# Designing a nanobody against a GIY-YIG domain protein

## The target and its site

The target is a GIY-YIG domain-containing protein from Pseudomonadota. The site combines a long loop, roughly Gly17 to Gln28, with helix residues Leu50, Leu51, Glu52 and Tyr55, strand residues Tyr77 and Phe79, and a helix end and loop running from Ala118 to Glu122.

Target sequence: MLNSFQHPPRQQRRPHGSFVKGVTMPKQPCVYILASQPMGTLYIGVTAHLLERIYQHRRGEIPGFTQLHKVHRLVRYEFFATMHEAIAREKQLKRWHRQWKINLIESDNPHWTDLAVALGLEPLASRAPHGGS

The binder is a nanobody whose residues are numbered sequentially, without an antibody numbering scheme.

Starting binder: EVQLQASGGGFVQPGGSLRLSCAASGSTFSRYLMGWFRQAPGKEREFVSAIFPGGSGYSYYADSVKGRFTISRDNSKNTVYLQMNSLRAEDTATYYCAPFRLGRPVTTYRYWGQGTQVTVSS

Structure prediction before any mutation:
Amino acid sequence: MLNSFQHPPRQQRRPHGSFVKGVTMPKQPCVYILASQPMGTLYIGVTAHLLERIYQHRRGEIPGFTQLHKVHRLVRYEFFATMHEAIAREKQLKRWHRQWKINLIESDNPHWTDLAVALGLEPLASRAPHGGS
Amino acid sequence: EVQLQASGGGFVQPGGSLRLSCAASGSTFSRYLMGWFRQAPGKEREFVSAIFPGGSGYSYYADSVKGRFTISRDNSKNTVYLQMNSLRAEDTATYYCAPFRLGRPVTTYRYWGQGTQVTVSS
């Protein structure tokens, strides 16, 4: 079931453009937390392919809550050996009190930095006149 | 400002091994998804491997090196490594390290450090 969460409606584009050829992407069970801004609206998701999933969120390709509320900043991610473990963690985190989720985010990311940028994605809303080369 | 220093290249016979190192200067380098790339004479620079930050060890490999190369990371030394085993003549290239950039072709990356030459001679 979770393996089908990747709905690649745009088969003409590779999930991450044409920067890499000849790479088979292994499953990487992962729970991630998105925020609209520091201390803002939170979203918890699970995926087998973190980079592809965050790319899709930031492009607005995943309908629903994160698109409607612009919850796109990656503030935490956790890898697991199996999807079952990742799903269990996702369910656990979704039941947590909001302050506990905030404490978790701030334990490793006290400034709510967008972790996706260091993973190679373009900064959100960063198209200032001299952003990008 | 991040400066990248790749080292550990050399001359090796087919079937041999080398370990490349990429040391970074700068306070936040350890949080980057880091990659190894290579360029043979007359060819475009191509992706070799990448590793996630942190202790997870999750990594990507080009299909041509999978099973022979192992990427690793030492956060205490701000260094990324590439262990290259079972080297072949077609692995001959200058090897570079750089932050991985999603959605950009490798040919458009701009900020390359010095590379290290790997020569596998039969």
């Amino acid at each position: 079931m979770l393996n089908s969460f990747q709905h690649p409606p745009r088969q003409q584009r590779r999930p991450h453009g044409s920067f890499v050829k000849g790479v088979t992407m292994p499953k990487q069970p992962c729970v991630y937390i998105l925020a609209s801004q520091p201390m803002g609206t939170l979203y918890i998701g699970v995926t087998a392919h973190l980079l592809e999933r965050i790319y899709q969120h930031r492009r607005g390709e995943i309908p629903g809550f994160t698109q409607l509320h612009k919850v796109h900043r990656l503030v935490r991610y956790e890898f697991f050996a199996t999807m079952h473990e990742a799903i269990a963690r996702e369910k656990q985190l979704k039941r947590w009190h909001r302050q506990w989720k905030i404490n978790l985010i701030e334990s490793d990311n006290p400034h709510w930095t967008d972790l996706a940028v260091a993973l190679g994605l373009e900064p959100l809303a960063s198209r200032a006149p001299h952003g990008g080369s | 400002e991040v400066q990248l220093q790749a080292s550990g290249g050399g001359f090796v016979q087919p079937g041999g091994s080398l370990r490349l190192s990429c040391a970074a200067s700068g306070s936040t380098f350890s949080r980057y998804l880091m990659g190894w790339f290579r360029q043979a004479p007359g060819k475009e620079r191509e992706f070799v491997s990448a590793i996630f930050p942190g202790g997870s060890g999750y990594s990507y490999y080009a299909d041509s090196v999978k099973g022979r190369f192992t990427i690793s990371r030492d956060n205490s030394k701000n260094t990324v490594y590439l262990q290259m085993n079972s080297l072949r003549a077609e692995d001959t290239a200058t090897y570079y390290c750089a932050p991985f950039r999603l959605g950009r072709p490798v040919t458009t990356y701009r900020y390359w450090g010095q590379g290290t030459q790997v020569t596998v001679s039969s």

All structures and binding outcomes here are predictions, with no measured affinities behind them. Each design is made from the best design so far and compared with it.

## CDR1 and CDR2 at the helix end and strands

We begin with asparagine in place of Tyr32, a CDR1 residue that rests against target Ala118. Predicted binding is reduced. Asn32 only grazes the alanine, so a short polar side chain probably covers this nonpolar spot less well than a ring does.

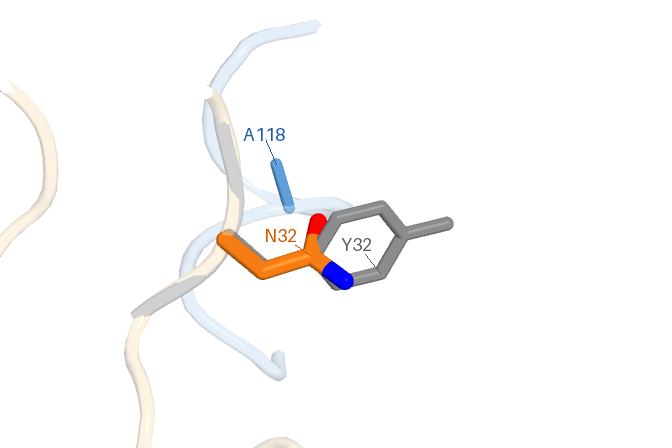
Asparagine in place of Tyr32 near target Ala118, with the old side chain gray, the new one orange and target residues blue. Only one of the repeated predictions is pictured each time, with dashes for its possible hydrogen bonds; the description keeps to bonds found in a majority of the models.

The next design has tyrosine in place of Pro53, which lies in CDR2 against target Leu119. It is predicted to bind far worse. The binder can no longer be placed reliably on the target. Proline is compact and restricts the backbone, so tyrosine may crowd the site or change the loop's shape.

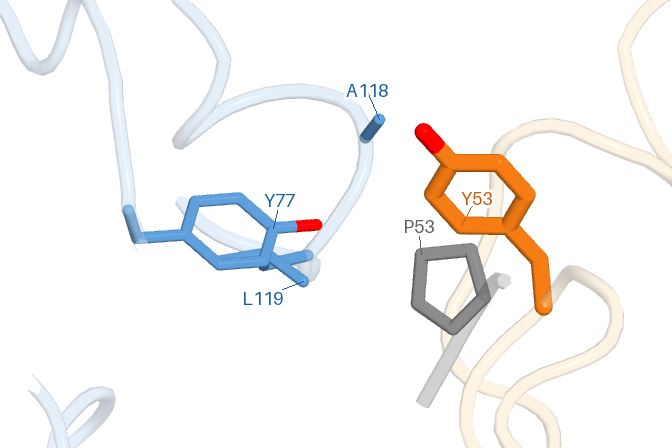
Tyrosine in place of Pro53, with target Tyr77, Ala118 and Leu119.

Further along CDR2, Ser56 touches target Phe79. With phenylalanine in its place, predicted binding is essentially unchanged. The ring reaches target Phe80 and Ala81 as well, but binder Asp63 loses a hydrogen bond to the backbone of target Thr24, and binder Tyr60 leaves target Leu51. Gains and losses may cancel.

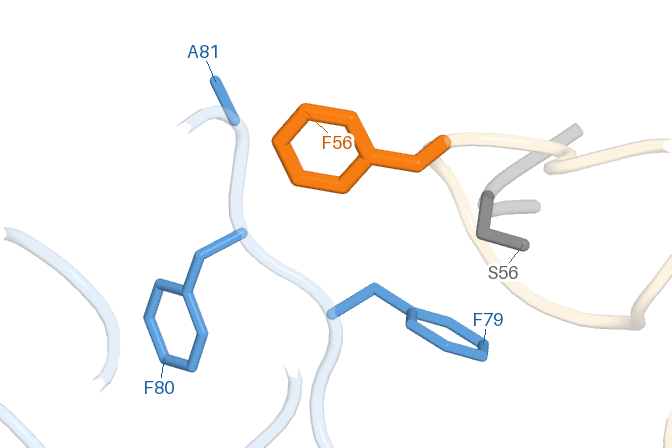
Phenylalanine in place of Ser56, with target Phe79, Phe80 and Ala81.

Binder Phe52 sits among target Leu51, Phe79 and Leu119. Leucine in place of Phe52 is computed to be unfavorable. It keeps Leu51 and Phe79 but loses Leu119, and the binder shifts, giving up the hydrogen bond from its Tyr58 to the backbone of target Phe80. The larger ring seems better able to span this hydrophobic cluster.

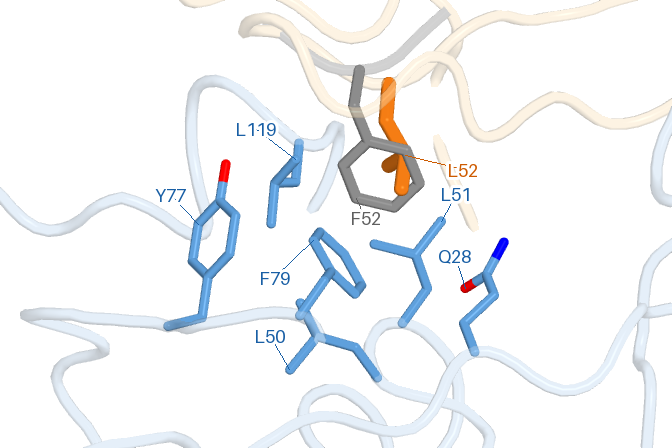
Leucine in place of Phe52, with target residues including Leu51, Phe79 and Leu119.

## The rim of the interface

Now consider valine in place of Tyr109, a CDR3 residue with no consistent target contact. The design scores below the starting binder. Valine makes no lasting contact either, and the small changes elsewhere do not explain the result. Tyrosine may help support the binder's own loop.

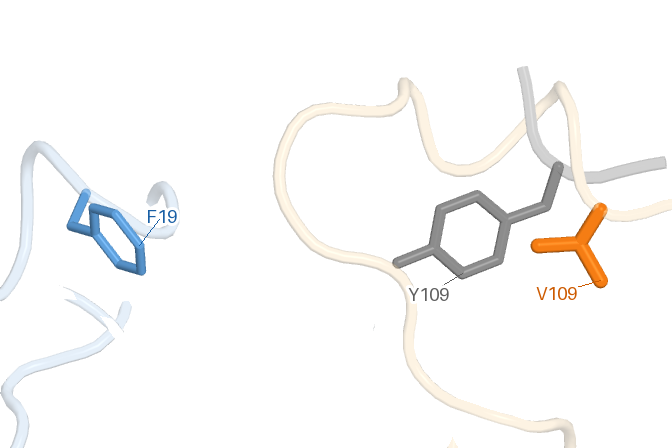
Valine in place of Tyr109, with target Phe19.

Two mutations come together: histidine in place of Arg31, which brushes target Ala118, and valine in place of Tyr58, which touches target Gln28 and Phe79 and hydrogen-bonds to the backbone of Phe80. Predicted binding is improved, and both mutations are carried forward in the new best design so far.

His31 still only brushes Ala118, while Val58 keeps Gln28 and Phe79 without the hydrogen bond. Binder Phe52 gains target Leu50, and binder Tyr60 loses target Gln28. A smaller residue at 58 may let CDR2 settle differently, but neither mutation can be credited alone.

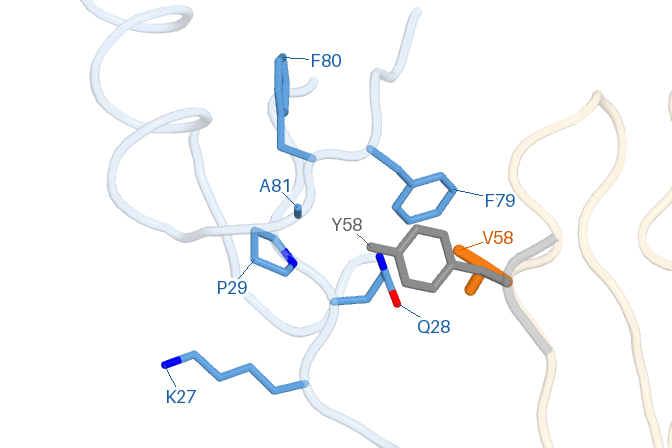
Valine in place of Tyr58, with target residues including Gln28, Phe79 and Phe80.

## CDR3 and CDR1 around the central leucines

In this background, Phe100 of CDR3 lightly touches target Leu119 and Gly120. Arginine in place of Phe100 is predicted to bind worse. It forms a salt bridge with target Glu52, but with the binder in a different orientation. The charge pair apparently does not make up for leaving the earlier arrangement.

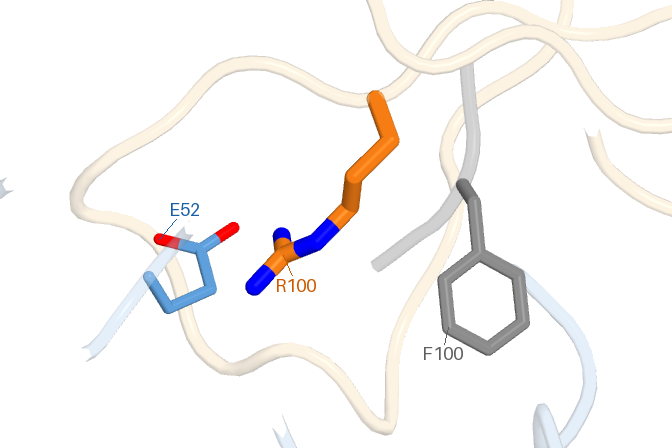
Arginine in place of Phe100 near target Glu52, with the earlier binder overlaid on the new pose.

Leu33 of CDR1 nestles against target Leu51 and Leu119, and its backbone hydrogen-bonds to that of target Ala118. Phenylalanine in place of Leu33 scores far below the best design so far. All these contacts remain, so they do not account for the drop. A rigid ring may fit poorly in a space that suits leucine.

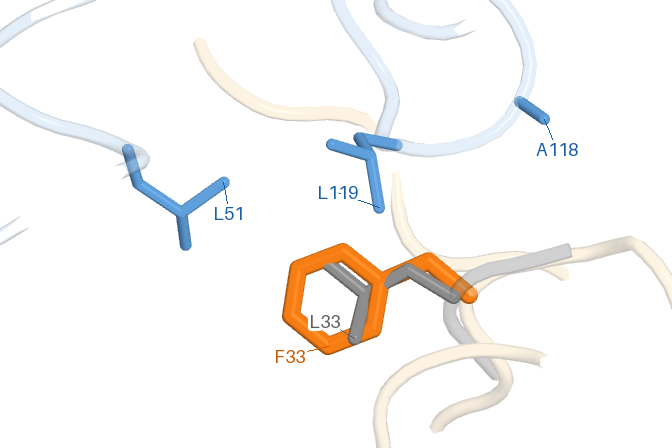
Phenylalanine in place of Leu33, with target Leu51, Ala118 and Leu119.

Next door, we try tryptophan in place of Tyr32, the ring on target Ala118. Predicted binding stays about the same, and tyrosine is retained. Trp32 covers the same alanine, and binder Lys66 gains a hydrogen bond to the backbone of target Thr24. Together with the asparagine result, this suggests that an aromatic face helps here but a larger one adds little.

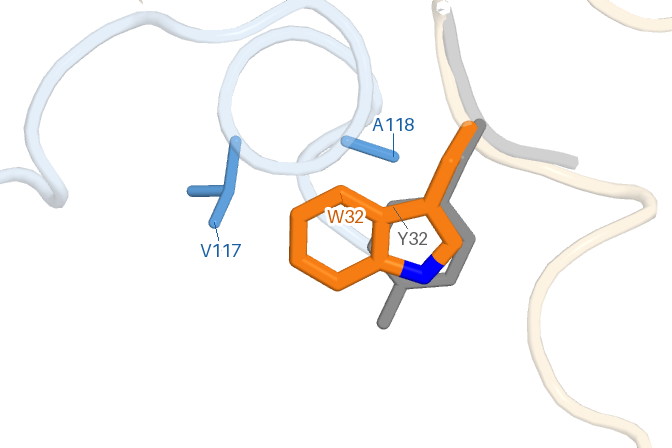
Tryptophan in place of Tyr32, with target Val117 and Ala118.

Gly103 of CDR3 has no stable target contact in the best design so far. Phenylalanine in its place is computed to be strongly favorable, and this design takes over as the best so far.

The ring lies between target loop residues Pro15, Gly17 and Ser18 and helix residues Leu51, Glu52 and Tyr55. Neighboring contacts also rearrange, with binder Leu102 gaining target Val20. The likely benefit is burial of surface that glycine, having no side chain, leaves uncovered.

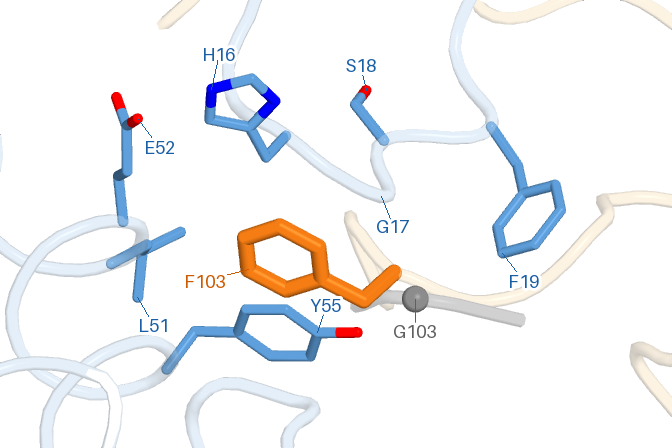
Phenylalanine in place of Gly103, with target residues including Gly17, Ser18, Leu51, Glu52 and Tyr55.

Back in CDR1, we put glutamine in place of His31, which skims target Ala118. Predicted binding is effectively unchanged, so histidine stays. Glutamine makes the same marginal contact, suggesting that this edge position contributes little directly.

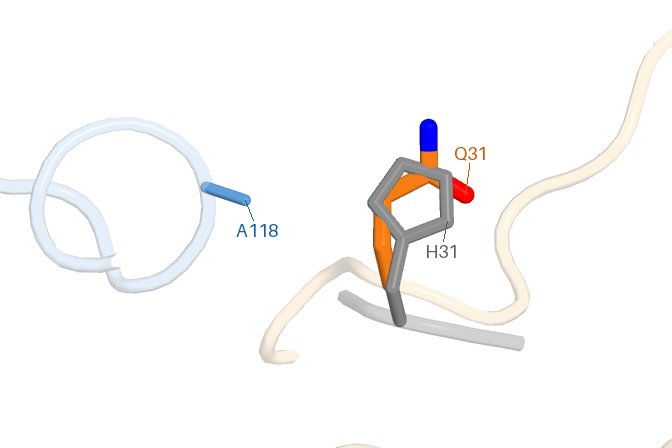
Glutamine in place of His31, with target Ala118.

## CDR2 and CDR3 across the site

The next design pairs leucine in place of Ser56, which touches target Phe79, with asparagine in place of Phe100, which now rests on target Val20. It is predicted to bind much worse. Leu56 adds target Phe80, but Asn100 leaves Val20 and only grazes target Leu119 and Gly120. Binder Phe47 also loses Val20.

Since position 56 tolerated phenylalanine and position 100 fared poorly with arginine, losing the ring at 100 is the likelier cause. The paired mutations cannot establish that.

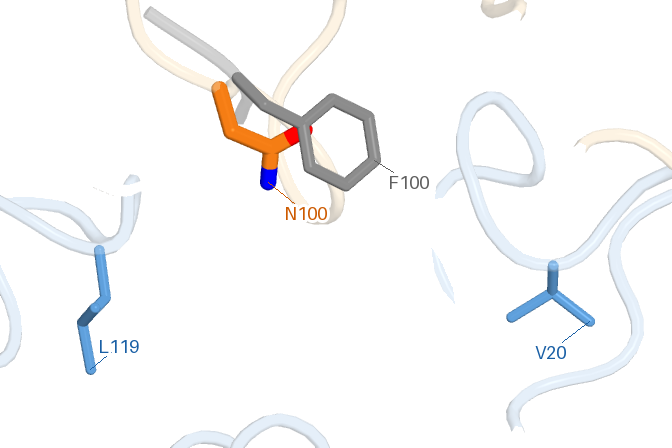
Asparagine in place of Phe100, with target Val20 and Leu119.

Pro105 of CDR3 lies against target Phe19. Aspartate in place of Pro105 is computed to be unfavorable. It finds no steady partner, and binder Leu102 loses target Val20 while gaining Leu121 and a backbone hydrogen bond with Gly120. Removing both a nonpolar contact and proline's backbone restraint may unsettle the loop.

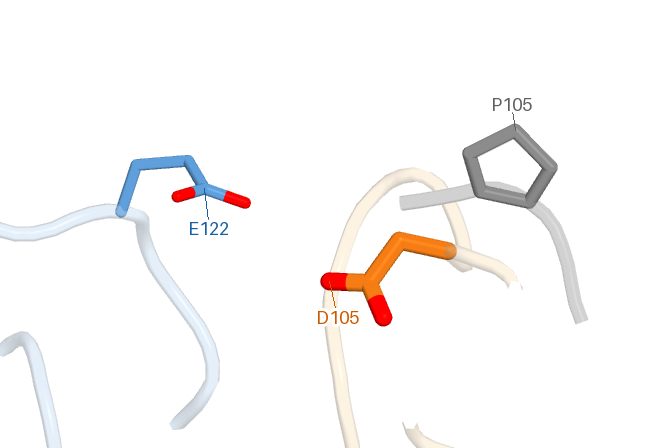
Aspartate in place of Pro105, with target Glu122 and the earlier binder overlaid on the new pose.

Within CDR2, we combine lysine in place of Phe52 with methionine in place of Pro53. The phenylalanine contacts target Leu51, Phe79 and Leu119, and the proline shares Leu119. Predicted binding is greatly reduced.

The binder shifts, Lys52 moves to target Val117 and Ala118, and Met53 has no regular contact. Binder Leu33 loses its backbone hydrogen bond with target Ala118. A charge is probably unwelcome in the hydrophobic cluster, though losing the proline may matter as much.

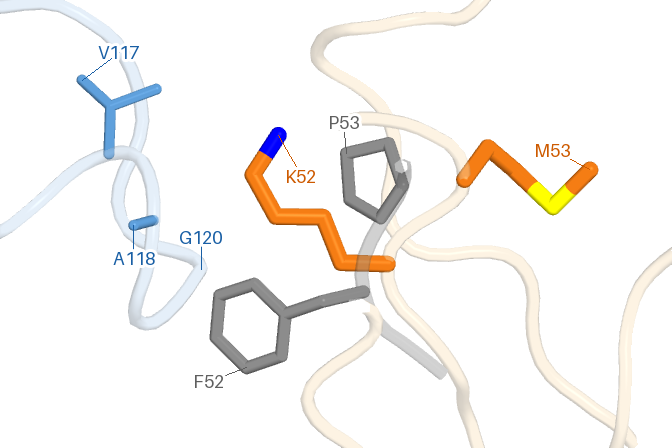
Lysine in place of Phe52 and methionine in place of Pro53, with target Val117, Ala118 and Gly120 and the earlier binder overlaid on the new pose.

Another pair is valine in place of Tyr32, which covers target Ala118, and leucine in place of Pro53, which meets target Leu119. This design scores far below the best so far, and no dependable binding arrangement emerges. Either mutation could contribute, although every design lacking Pro53 has fared much worse, which suggests that its shape matters.

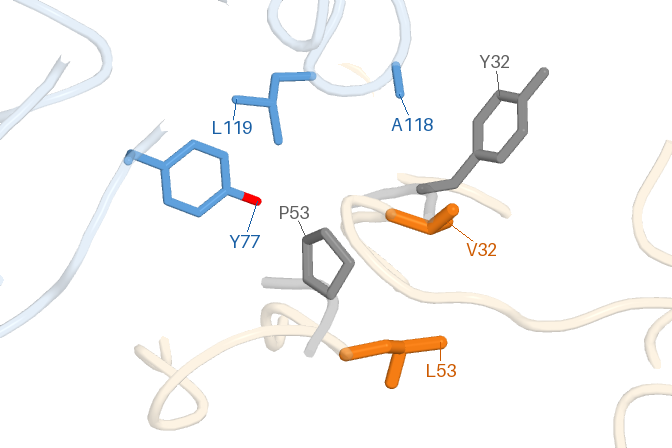
Valine in place of Tyr32 and leucine in place of Pro53, with target Tyr77, Ala118 and Leu119.

## Contacts with the long target loop

Leu102 of CDR3 touches target Ser18, Val20, Met25 and Leu51, and its backbone hydrogen-bonds to that of Phe19. With proline in place of Leu102, the binder is predicted to bind better, and the mutation is kept.

Pro102 sits against target Phe19, Leu51 and Gly120, and the backbone hydrogen bond moves to target Val20. Binder Tyr60 gains target Phe19 and Pro26, and binder Phe52 regains target Leu50. Proline may hold CDR3 in a suitable shape while keeping the contact nonpolar.

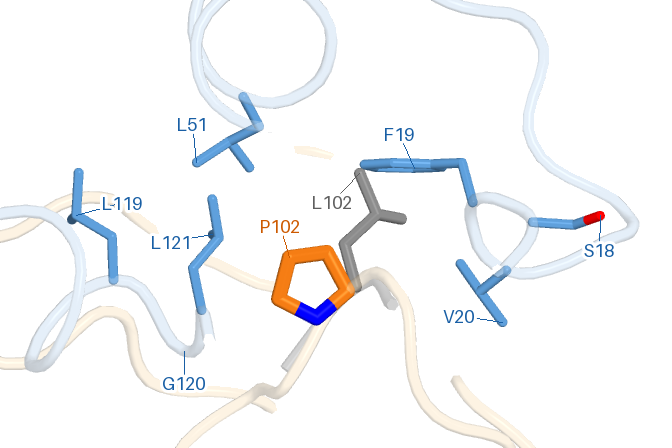
Proline in place of Leu102, with target residues including Phe19, Val20, Leu51 and Gly120.

We then combine aspartate in place of that Pro102, with its nonpolar contacts and backbone bond to target Val20, and glutamine in place of Ser59, whose backbone hydrogen-bonds to target Gln28. The pair is computed to be strongly unfavorable, and the binder's position becomes uncertain. Burying a carboxylate beside target Phe19 and Leu51 would plausibly be costly, but the effect of Gln59 cannot be separated out.

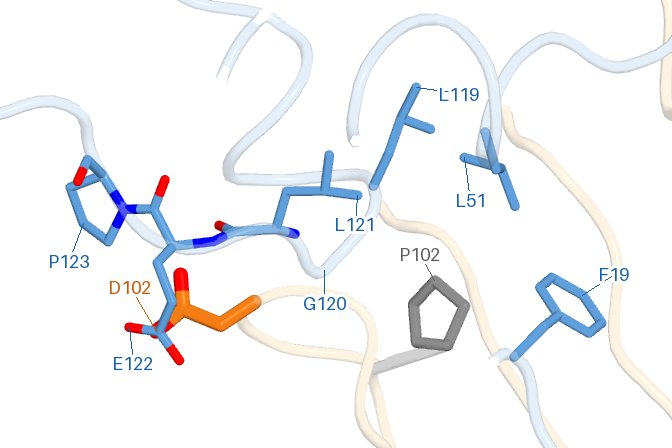
Aspartate in place of Pro102, overlaid on the earlier design's pose, with target residues including Phe19, Leu51 and Gly120.

## What this target wants from a binder

The best design overall carries His31, Val58, Pro102 and Phe103. It is predicted to bind far better than the starting binder, and its interface is modelled with confidence.

Final binder: EVQLQASGGGFVQPGGSLRLSCAASGSTFSHYLMGWFRQAPGKEREFVSAIFPGGSGVSYYADSVKGRFTISRDNSKNTVYLQMNSLRAEDTATYYCAPFRPFRPVTTYRYWGQGTQVTVSS

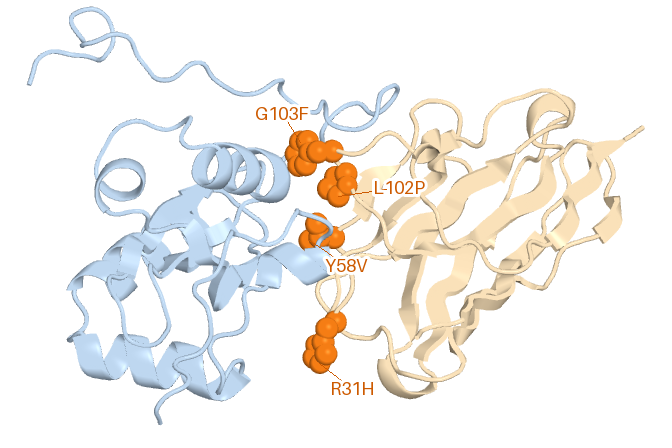
The final complex, with the target pale blue, the binder pale orange and the side chains that differ from the start as orange spheres.

The predictions favor a well-fitted, largely nonpolar surface around target Leu51, Phe79 and Leu119. On the binder, that means leucine at 33, phenylalanine at 52 and proline at 53, with an aromatic residue at 32 over target Ala118. In CDR3, they favor phenylalanine at 100 against target Phe19 and Val20, proline at 102, and phenylalanine at 103 between the long loop and the helix bearing Tyr55. Binder Pro105 and Tyr109 are also worth retaining.

Polar contacts border this core. Binder Ser59 and Tyr60 hydrogen-bond to target Gln28, binder Asp63 to target Gly22 and Thr24, and binder Arg101 pairs with target Glu122, though none of these is tested alone. Binder positions 31 and 56 appear more tolerant, and 58 can be small.

The predictions argue against extra bulk at binder positions 33 and 53, smaller side chains at 32 and 52, and charged or polar replacements for the nonpolar residues of CDR2 and CDR3. Extra contacts alone are not enough: the clearest predicted gain comes from placing a ring against uncovered target surface while preserving the core.